Nanobody mutations against a Flavobacterium TfoX/Sxy family protein

The target is a TfoX/Sxy family protein from Flavobacterium, possibly a single domain of it: MAYNESVMDRLREAFLDVGTEFSEKKMFGGVCVMVDDKMCICTKTEKDSGHDRLLCRISDQDYERELENPEVTPMGHGKSVMRNFVYVDETGFKTKNQLERWVKMCLEYNPLAKKSKT

The starting nanobody, numbered sequentially along its chain: EVQLLESGGGLVQPGGSLRLSCAASGRLSSDSNMGWFRQAPGKGREFVATIMGFSGNTYYGDSVKGRFTISRDNSKNTAYLQMNSLRAEDTAVYYCAAQDFPGRPIFRSGSYDYWGQGTQVTVSS

Structure prediction before any mutation:
Amino acid sequence: MAYNESVMDRLREAFLDVGTEFSEKKMFGGVCVMVDDKMCICTKTEKDSGHDRLLCRISDQDYERELENPEVTPMGHGKSVMRNFVYVDETGFKTKNQLERWVKMCLEYNPLAKKSKT
Amino acid sequence: EVQLLESGGGLVQPGGSLRLSCAASGRLSSDSNMGWFRQAPGKGREFVATIMGFSGNTYYGDSVKGRFTISRDNSKNTAYLQMNSLRAEDTAVYYCAAQDFPGRPIFRSGSYDYWGQGTQVTVSS
Repeated sequence: MAYNESVMDRLREAFLDVGTEFSEKKMFGGVCVMVDDKMCICTKTEKDSGHDRLLCRISDQDYERELENPEVTPMGHGKSVMRNFVYVDETGFKTKNQLERWVKMCLEYNPLAKKSKT
Repeated sequence: EVQLLESGGGLVQPGGSLRLSCAASGRLSSDSNMGWFRQAPGKGREFVATIMGFSGNTYYGDSVKGRFTISRDNSKNTAYLQMNSLRAEDTAVYYCAAQDFPGRPIFRSGSYDYWGQGTQVTVSS
């Protein structure tokens, strides 16, 4: 497992500030915040670069908009793209406000999302 | 304490329009989701529409898609439901509702913490 505990602490604080109940689960090579037993947002450290990334699960509308940002890339699965999943480079969540924005988008989508499987 | 007060209900002919308002008082966050449910006689509460507090994204029940529009004026802390092309089956008491925090189901009435008293909409010839 490769993730930055400091980034995970920032995620914990953000979810506590919002007030939504959550748990943590090791998956996708990192640690994920789980809401209603569904993956909401994850963090891991990239092996080659040592940079931290988020994996975010967001609505169709937010997905289409956020892919226009250079710090955001789609999540692939074989030759296809996993819709509603994006990676966010560490430049996209450097500040508290940036991280909270991602957390809120993910929380809005979470009740619409299908239950995740590892 | 958050309080929700609906207005704008009434009697209208089929094909007509009405605009419902829901004013929130108290400390409802602008990031809180607000929505509308309706209840016809002898039926349970049916999901009508929700507007997400953070993104402003909107979601509609299948029976009202394309005819109803939910919006929100955060400066007045007020949600609106524009109802066009009204039909007899739209007759119901319409309830405004809000959630304390995000991450809960939006289509189920049990996931909403605050409720208005309801306003009657009657669509009749």

All structures and binding effects here are computed, and however reasonable they seem, none has been measured.

1. Q: What do G103I and R104N in CDR3 do to the starting design, the first incumbent? A: Predicted affinity is far lower. Binder Gly103 originally grazes target Val35, Leu107 and Pro111, while binder Arg104 just reaches Pro111. The variant has no reliable pose, and such faint original contacts do not explain the loss.

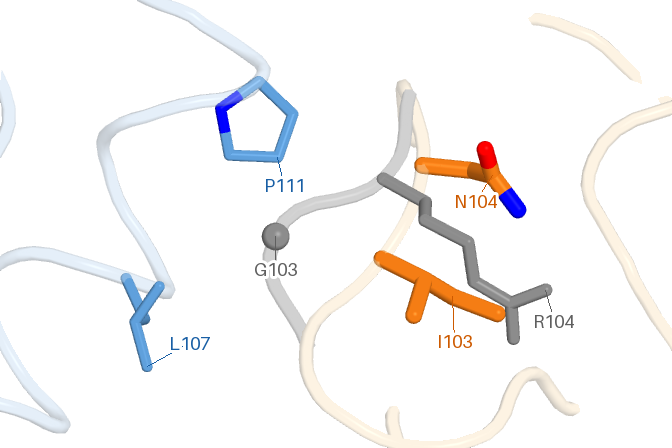
G103I and R104N near target Leu107 and Pro111, with old side chains gray, new ones orange and target residues blue. Each close-up shows one of several predicted models, with close polar atoms joined by dashes; the description keeps to bonds found in a majority of the models.

2. Q: How do F54Q in CDR2 and I106F in CDR3 fare? A: Computed binding goes down sharply. Binder Phe54 rests against helical target residues Arg101, Lys104 and Met105, with a backbone hydrogen bond to Glu108; glutamine keeps only the Lys104 contact. Binder Phe106 meets target Leu112 as isoleucine did. Other hydrogen bonds rearrange, and binder Asp31 loses its salt bridge to target Lys104. A polar amide probably covers these long side chains less well than a ring.

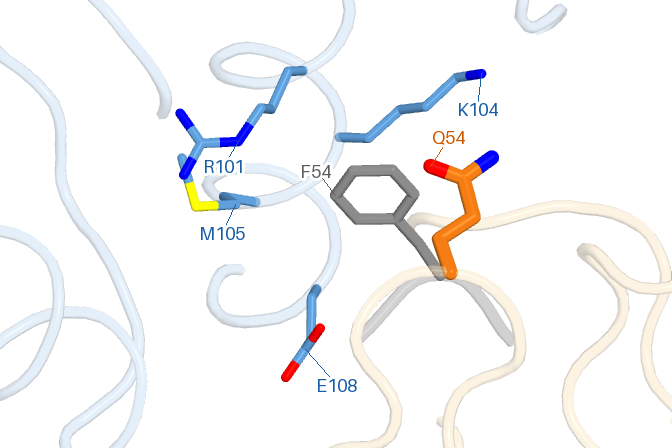
F54Q with target Arg101, Lys104, Met105 and Glu108.

3. Q: What follows from R104F and P105M in CDR3? A: The predicted effect is negative. Both positions only brush target Pro111, before and after, so the new hydrophobic side chains find little to cover. Binder Phe101 gains packing on target Lys104 and Leu107, which leaves the decline unexplained by contacts.

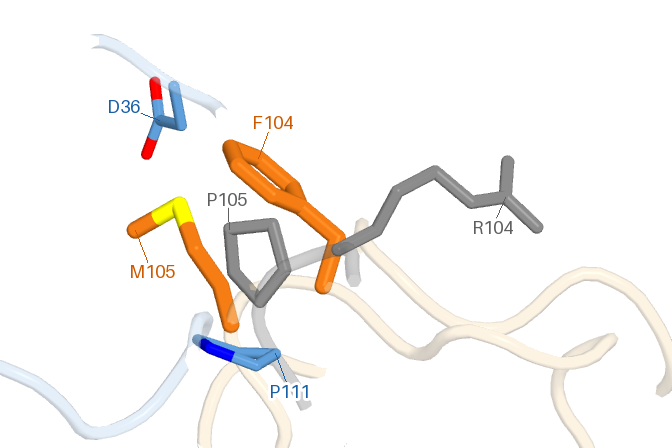
R104F and P105M with target Asp36 and Pro111.

4. Q: How does CDR3 respond to P102E with G103Y? A: The variant is predicted to bind much more weakly, and its placement is uncertain. In the incumbent, binder Pro102 lies against target Val18 and Leu107 and forms a backbone hydrogen bond to Thr20. Glutamate may suit that nonpolar patch poorly, but its effect cannot be separated from the tyrosine's.

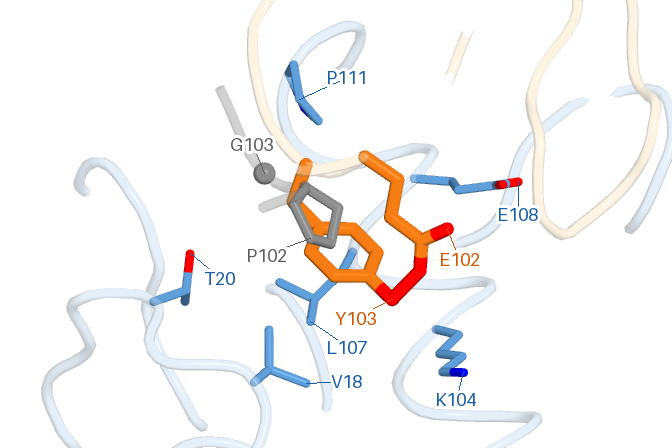
P102E and G103Y near target Val18, Thr20, Leu107 and Glu108.

5. Q: What happens with G53F and S55E in CDR2? A: The pair is computed to be strongly unfavorable. Binder Gly53 skims target Glu108, and binder Ser55 hydrogen-bonds to it through both backbone and side chain. No dependable pose emerges. Losing the hydroxyl, bringing two acids together or crowding the glycine site could each contribute.

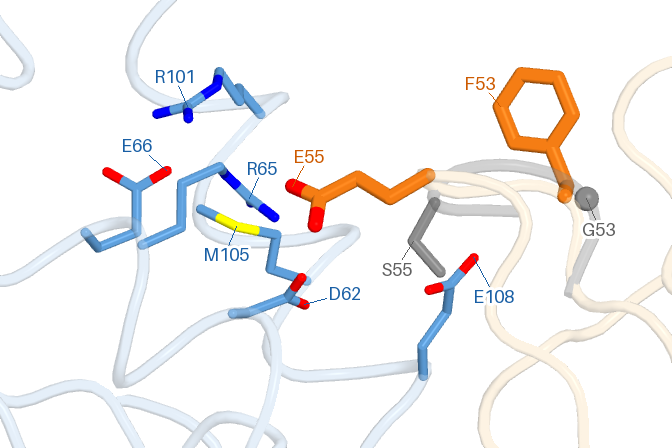
G53F and S55E laid onto the incumbent's pose, near target Arg65, Met105 and Glu108.

6. Q: What is the effect of D31Y in CDR1 with P102T in CDR3? A: Predicted affinity is lower. Binder Tyr31 merely packs against target Lys104, where aspartate made a salt bridge. Binder Thr102 keeps the backbone hydrogen bond to target Thr20 but loses proline's packing on Val18 and Leu107. Either loss might account for the result.

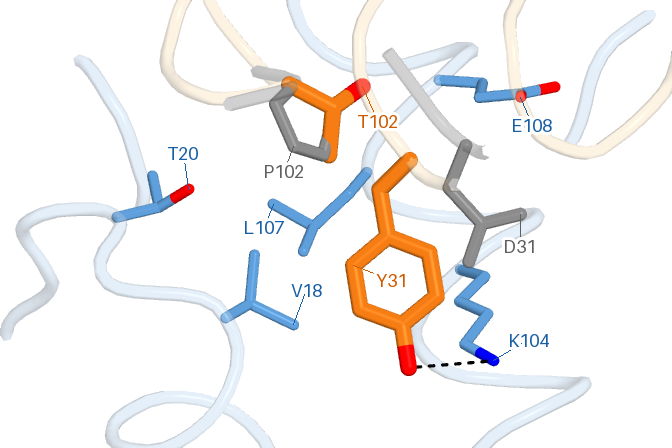
D31Y and P102T with target Val18, Thr20, Lys104 and Leu107.

7. Q: Where do G53Y and N57S in CDR2 lead? A: Computed binding goes down steeply, with no convincing pose. Binder Asn57 hydrogen-bonds to Ser59 in a target loop and leans on target Gln61, and the shorter serine may not reach them. Alternatively, a ring may not fit where binder Gly53 passes target Glu108.

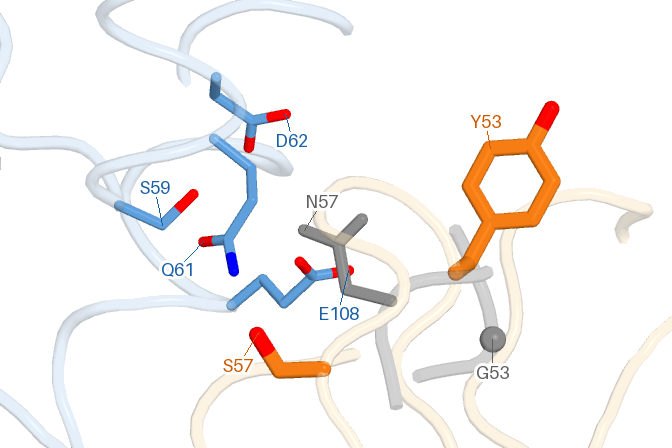
G53Y and N57S near target Ser59, Gln61 and Glu108.

8. Q: How do F54M in CDR2 and F107L in CDR3 compare with the incumbent? A: The predicted effect is strongly negative. The mutations remove binder Phe54 from target Arg101, Lys104 and Met105, and binder Phe107 from target Leu112. Both replacements are hydrophobic, yet the complex cannot be modelled with confidence, suggesting that ring shape matters at one site or both.

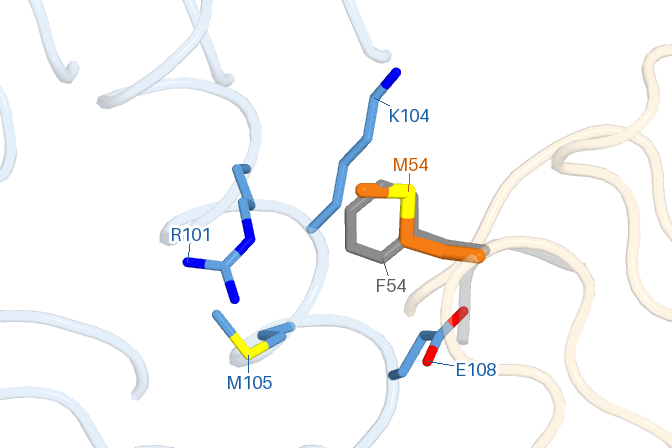
F54M near target Arg101, Lys104, Met105 and Glu108.

9. Q: What about F54L in CDR2 with P105G in CDR3? A: This design is predicted to bind far more weakly and has no trustworthy pose. Leucine lacks the flat face that binder Phe54 lays on the target helix. Binder Pro105 hardly meets target Pro111, but glycine could loosen the loop.

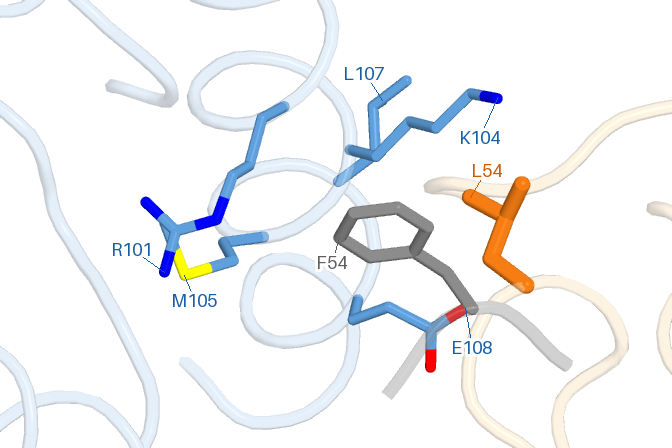
F54L near target Arg101, Lys104, Met105 and Glu108.

10. Q: And when F54L is paired with S55D, also in CDR2? A: Predicted affinity is much lower, and the binding position is unresolved. Besides removing the ring, the pair puts an acid where binder Ser55 hydrogen-bonds to target Glu108. Charge repulsion is plausible, though the leucine could be responsible by itself.

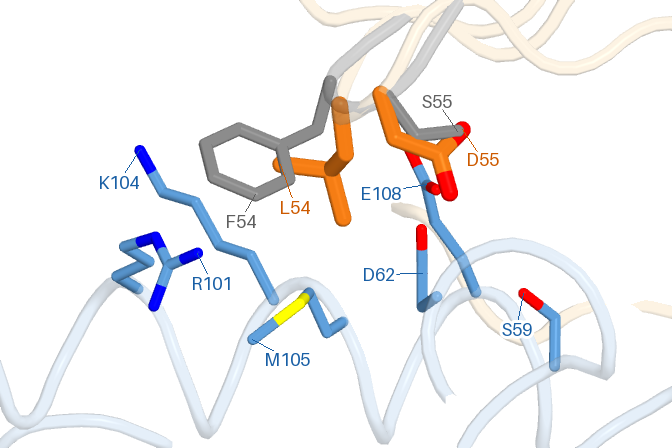
F54L and S55D laid onto the incumbent's pose, near target Arg101, Lys104, Met105 and Glu108.

11. Q: What comes of Y59G in CDR2 and R104Y in CDR3? A: They are computed to be highly unfavorable, yielding no credible pose. Glycine removes the ring that binder Tyr59 sets against target Leu112. That seems the likelier cost, since binder Arg104 has only a glancing contact with target Pro111.

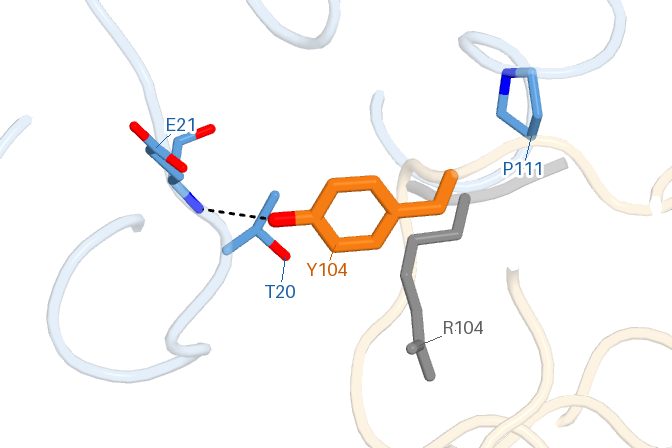
R104Y near target Thr20, Glu21 and Pro111.

12. Q: How do Y59W in CDR2 and F101Y in CDR3 perform? A: Computed binding goes down a long way. Binder Trp59 still packs on target Leu112, and binder Tyr101 on target Thr20, as their predecessors did. Binder Asn57 loses its hydrogen bond to target Ser59, perhaps displaced by the larger indole, but the contacts scarcely explain so large a drop.

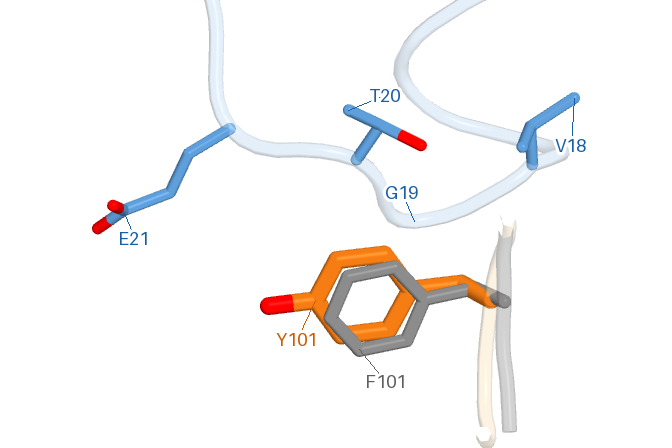
F101Y with target Val18, Gly19, Thr20 and Glu21.

13. Q: What results from N33D in CDR1 and S55K in CDR2? A: The predicted effect is severely negative, and no pose is well supported. Binder Asn33 lies at the fringe of target Glu108, which could repel aspartate. Lysine complements that glutamate's charge but may be too long to reproduce the close hydrogen bonding of binder Ser55.

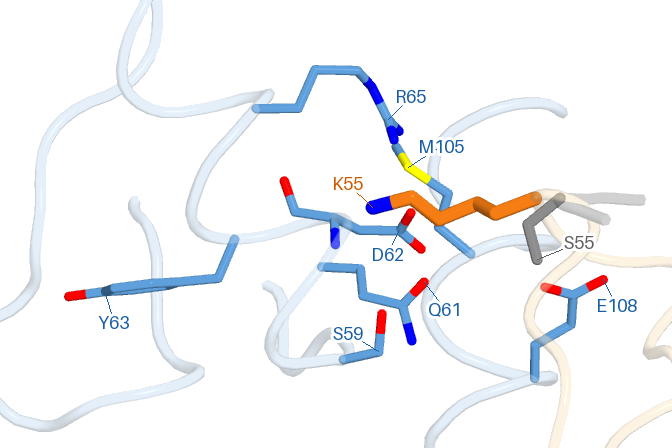
S55K laid onto the incumbent's pose, near target Asp62, Arg65 and Glu108.

14. Q: What do G103F and R104V in CDR3 bring? A: Predicted affinity is higher, and this design becomes the incumbent. Where glycine made only marginal contact, binder Phe103 packs against target Val18, Lys104, Leu107 and Glu108. Binder Val104, like arginine, just grazes target Pro111. Binder Pro105 now settles on Pro111, and binder Thr58 gains a backbone hydrogen bond to target Gln61. Binder Phe54 loses its backbone bond to target Glu108, while binder Pro102 and Phe107 stop packing on target Leu107 and Leu112, respectively. The ring probably fills vacant surface, although valine's share is unknown.

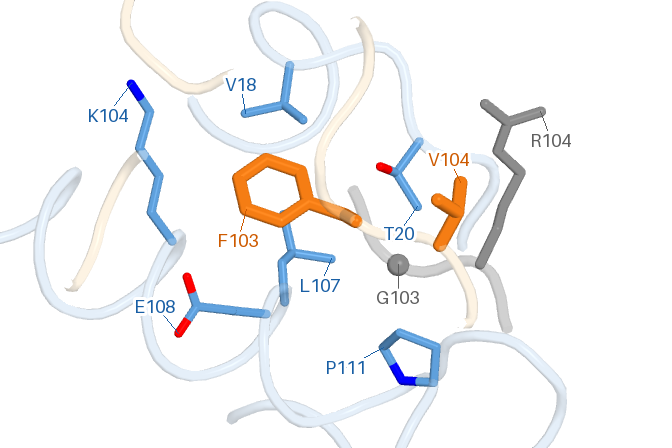
G103F and R104V with target Val18, Lys104, Leu107, Glu108 and Pro111.

15. Q: Starting from this incumbent, what do M52Y in CDR2 and F103Y in CDR3 do? A: The design is predicted to bind more tightly, and both mutations carry forward. Binder Tyr52 packs on target Glu108, as methionine did. Binder Tyr103 retains target Val18, Leu107 and Glu108 but gives up Lys104. Binder Phe54 trades target Met105 for Glu108, and binder Ile106 leaves target Leu112. Tyrosines may suit this partly polar surface, but the contacts give no clear reason for the gain. Since Tyr103 is accommodated here, the loss in trial 4 may owe more to P102E or to the different surrounding residues.

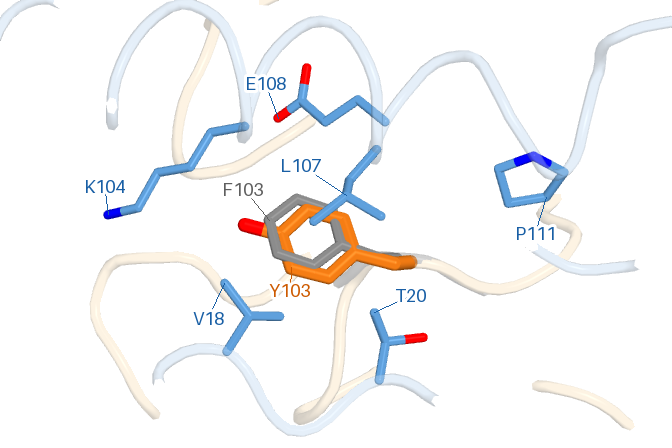
F103Y with target Val18, Lys104, Leu107 and Glu108.

16. Q: What changes with Y59H in CDR2 and P105L in CDR3? A: Computed binding goes down, so the incumbent stays. Binder Tyr59 packs on target Leu112, whereas histidine only brushes it and Gln61. Binder Leu105 skims target Pro111 and Leu112, giving up proline's closer fit on Pro111. Binder Phe107 regains target Leu112, apparently without making up for those losses.

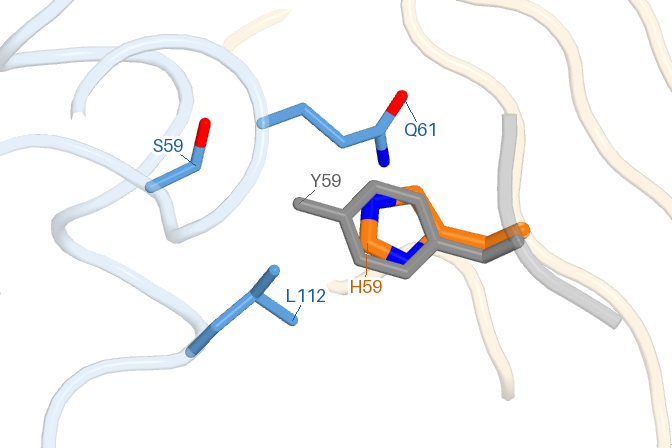
Y59H with target Ser59, Gln61 and Leu112.

The best design comes from trial 15 and differs from the start by M52Y, G103Y and R104V. Its interface is confidently modelled, and its predicted affinity is far higher than the starting design's.

Final sequence: EVQLLESGGGLVQPGGSLRLSCAASGRLSSDSNMGWFRQAPGKGREFVATIYGFSGNTYYGDSVKGRFTISRDNSKNTAYLQMNSLRAEDTAVYYCAAQDFPYVPIFRSGSYDYWGQGTQVTVSS

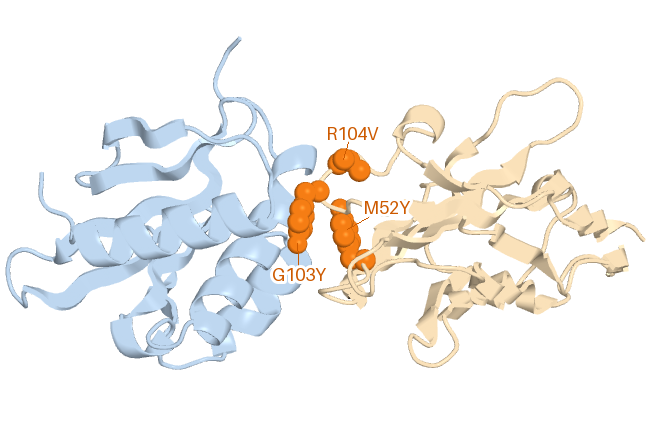
The final complex, target pale blue and binder pale orange, with side chains that differ from the start as orange spheres.

What does this target want from a binder? The predictions favor aromatic rings against its helical surface: binder Tyr103 over target Val18, Leu107 and Glu108, binder Phe54 along target Arg101, Lys104 and Glu108, and binder Tyr52 beside that same glutamate. At the edges, they favor binder Phe101 on target Val18 and Thr20, binder Tyr59 on target Leu112, and binder Pro105 on target Pro111.

The favored polar partners are binder Asp31 for target Lys104, the small hydroxyl of binder Ser55 for target Glu108, and the amide of binder Asn57 for target Ser59 and Asp62. The backbone of binder Thr58 adds a bond to target Gln61.

The predictions discourage nonaromatic residues at binder position 54, rings at 53, charges at 55, acids near target Glu108, and replacing binder Tyr59, Pro102 or Pro105. Every trial changes two residues, so each of these preferences is an inference from paired mutations.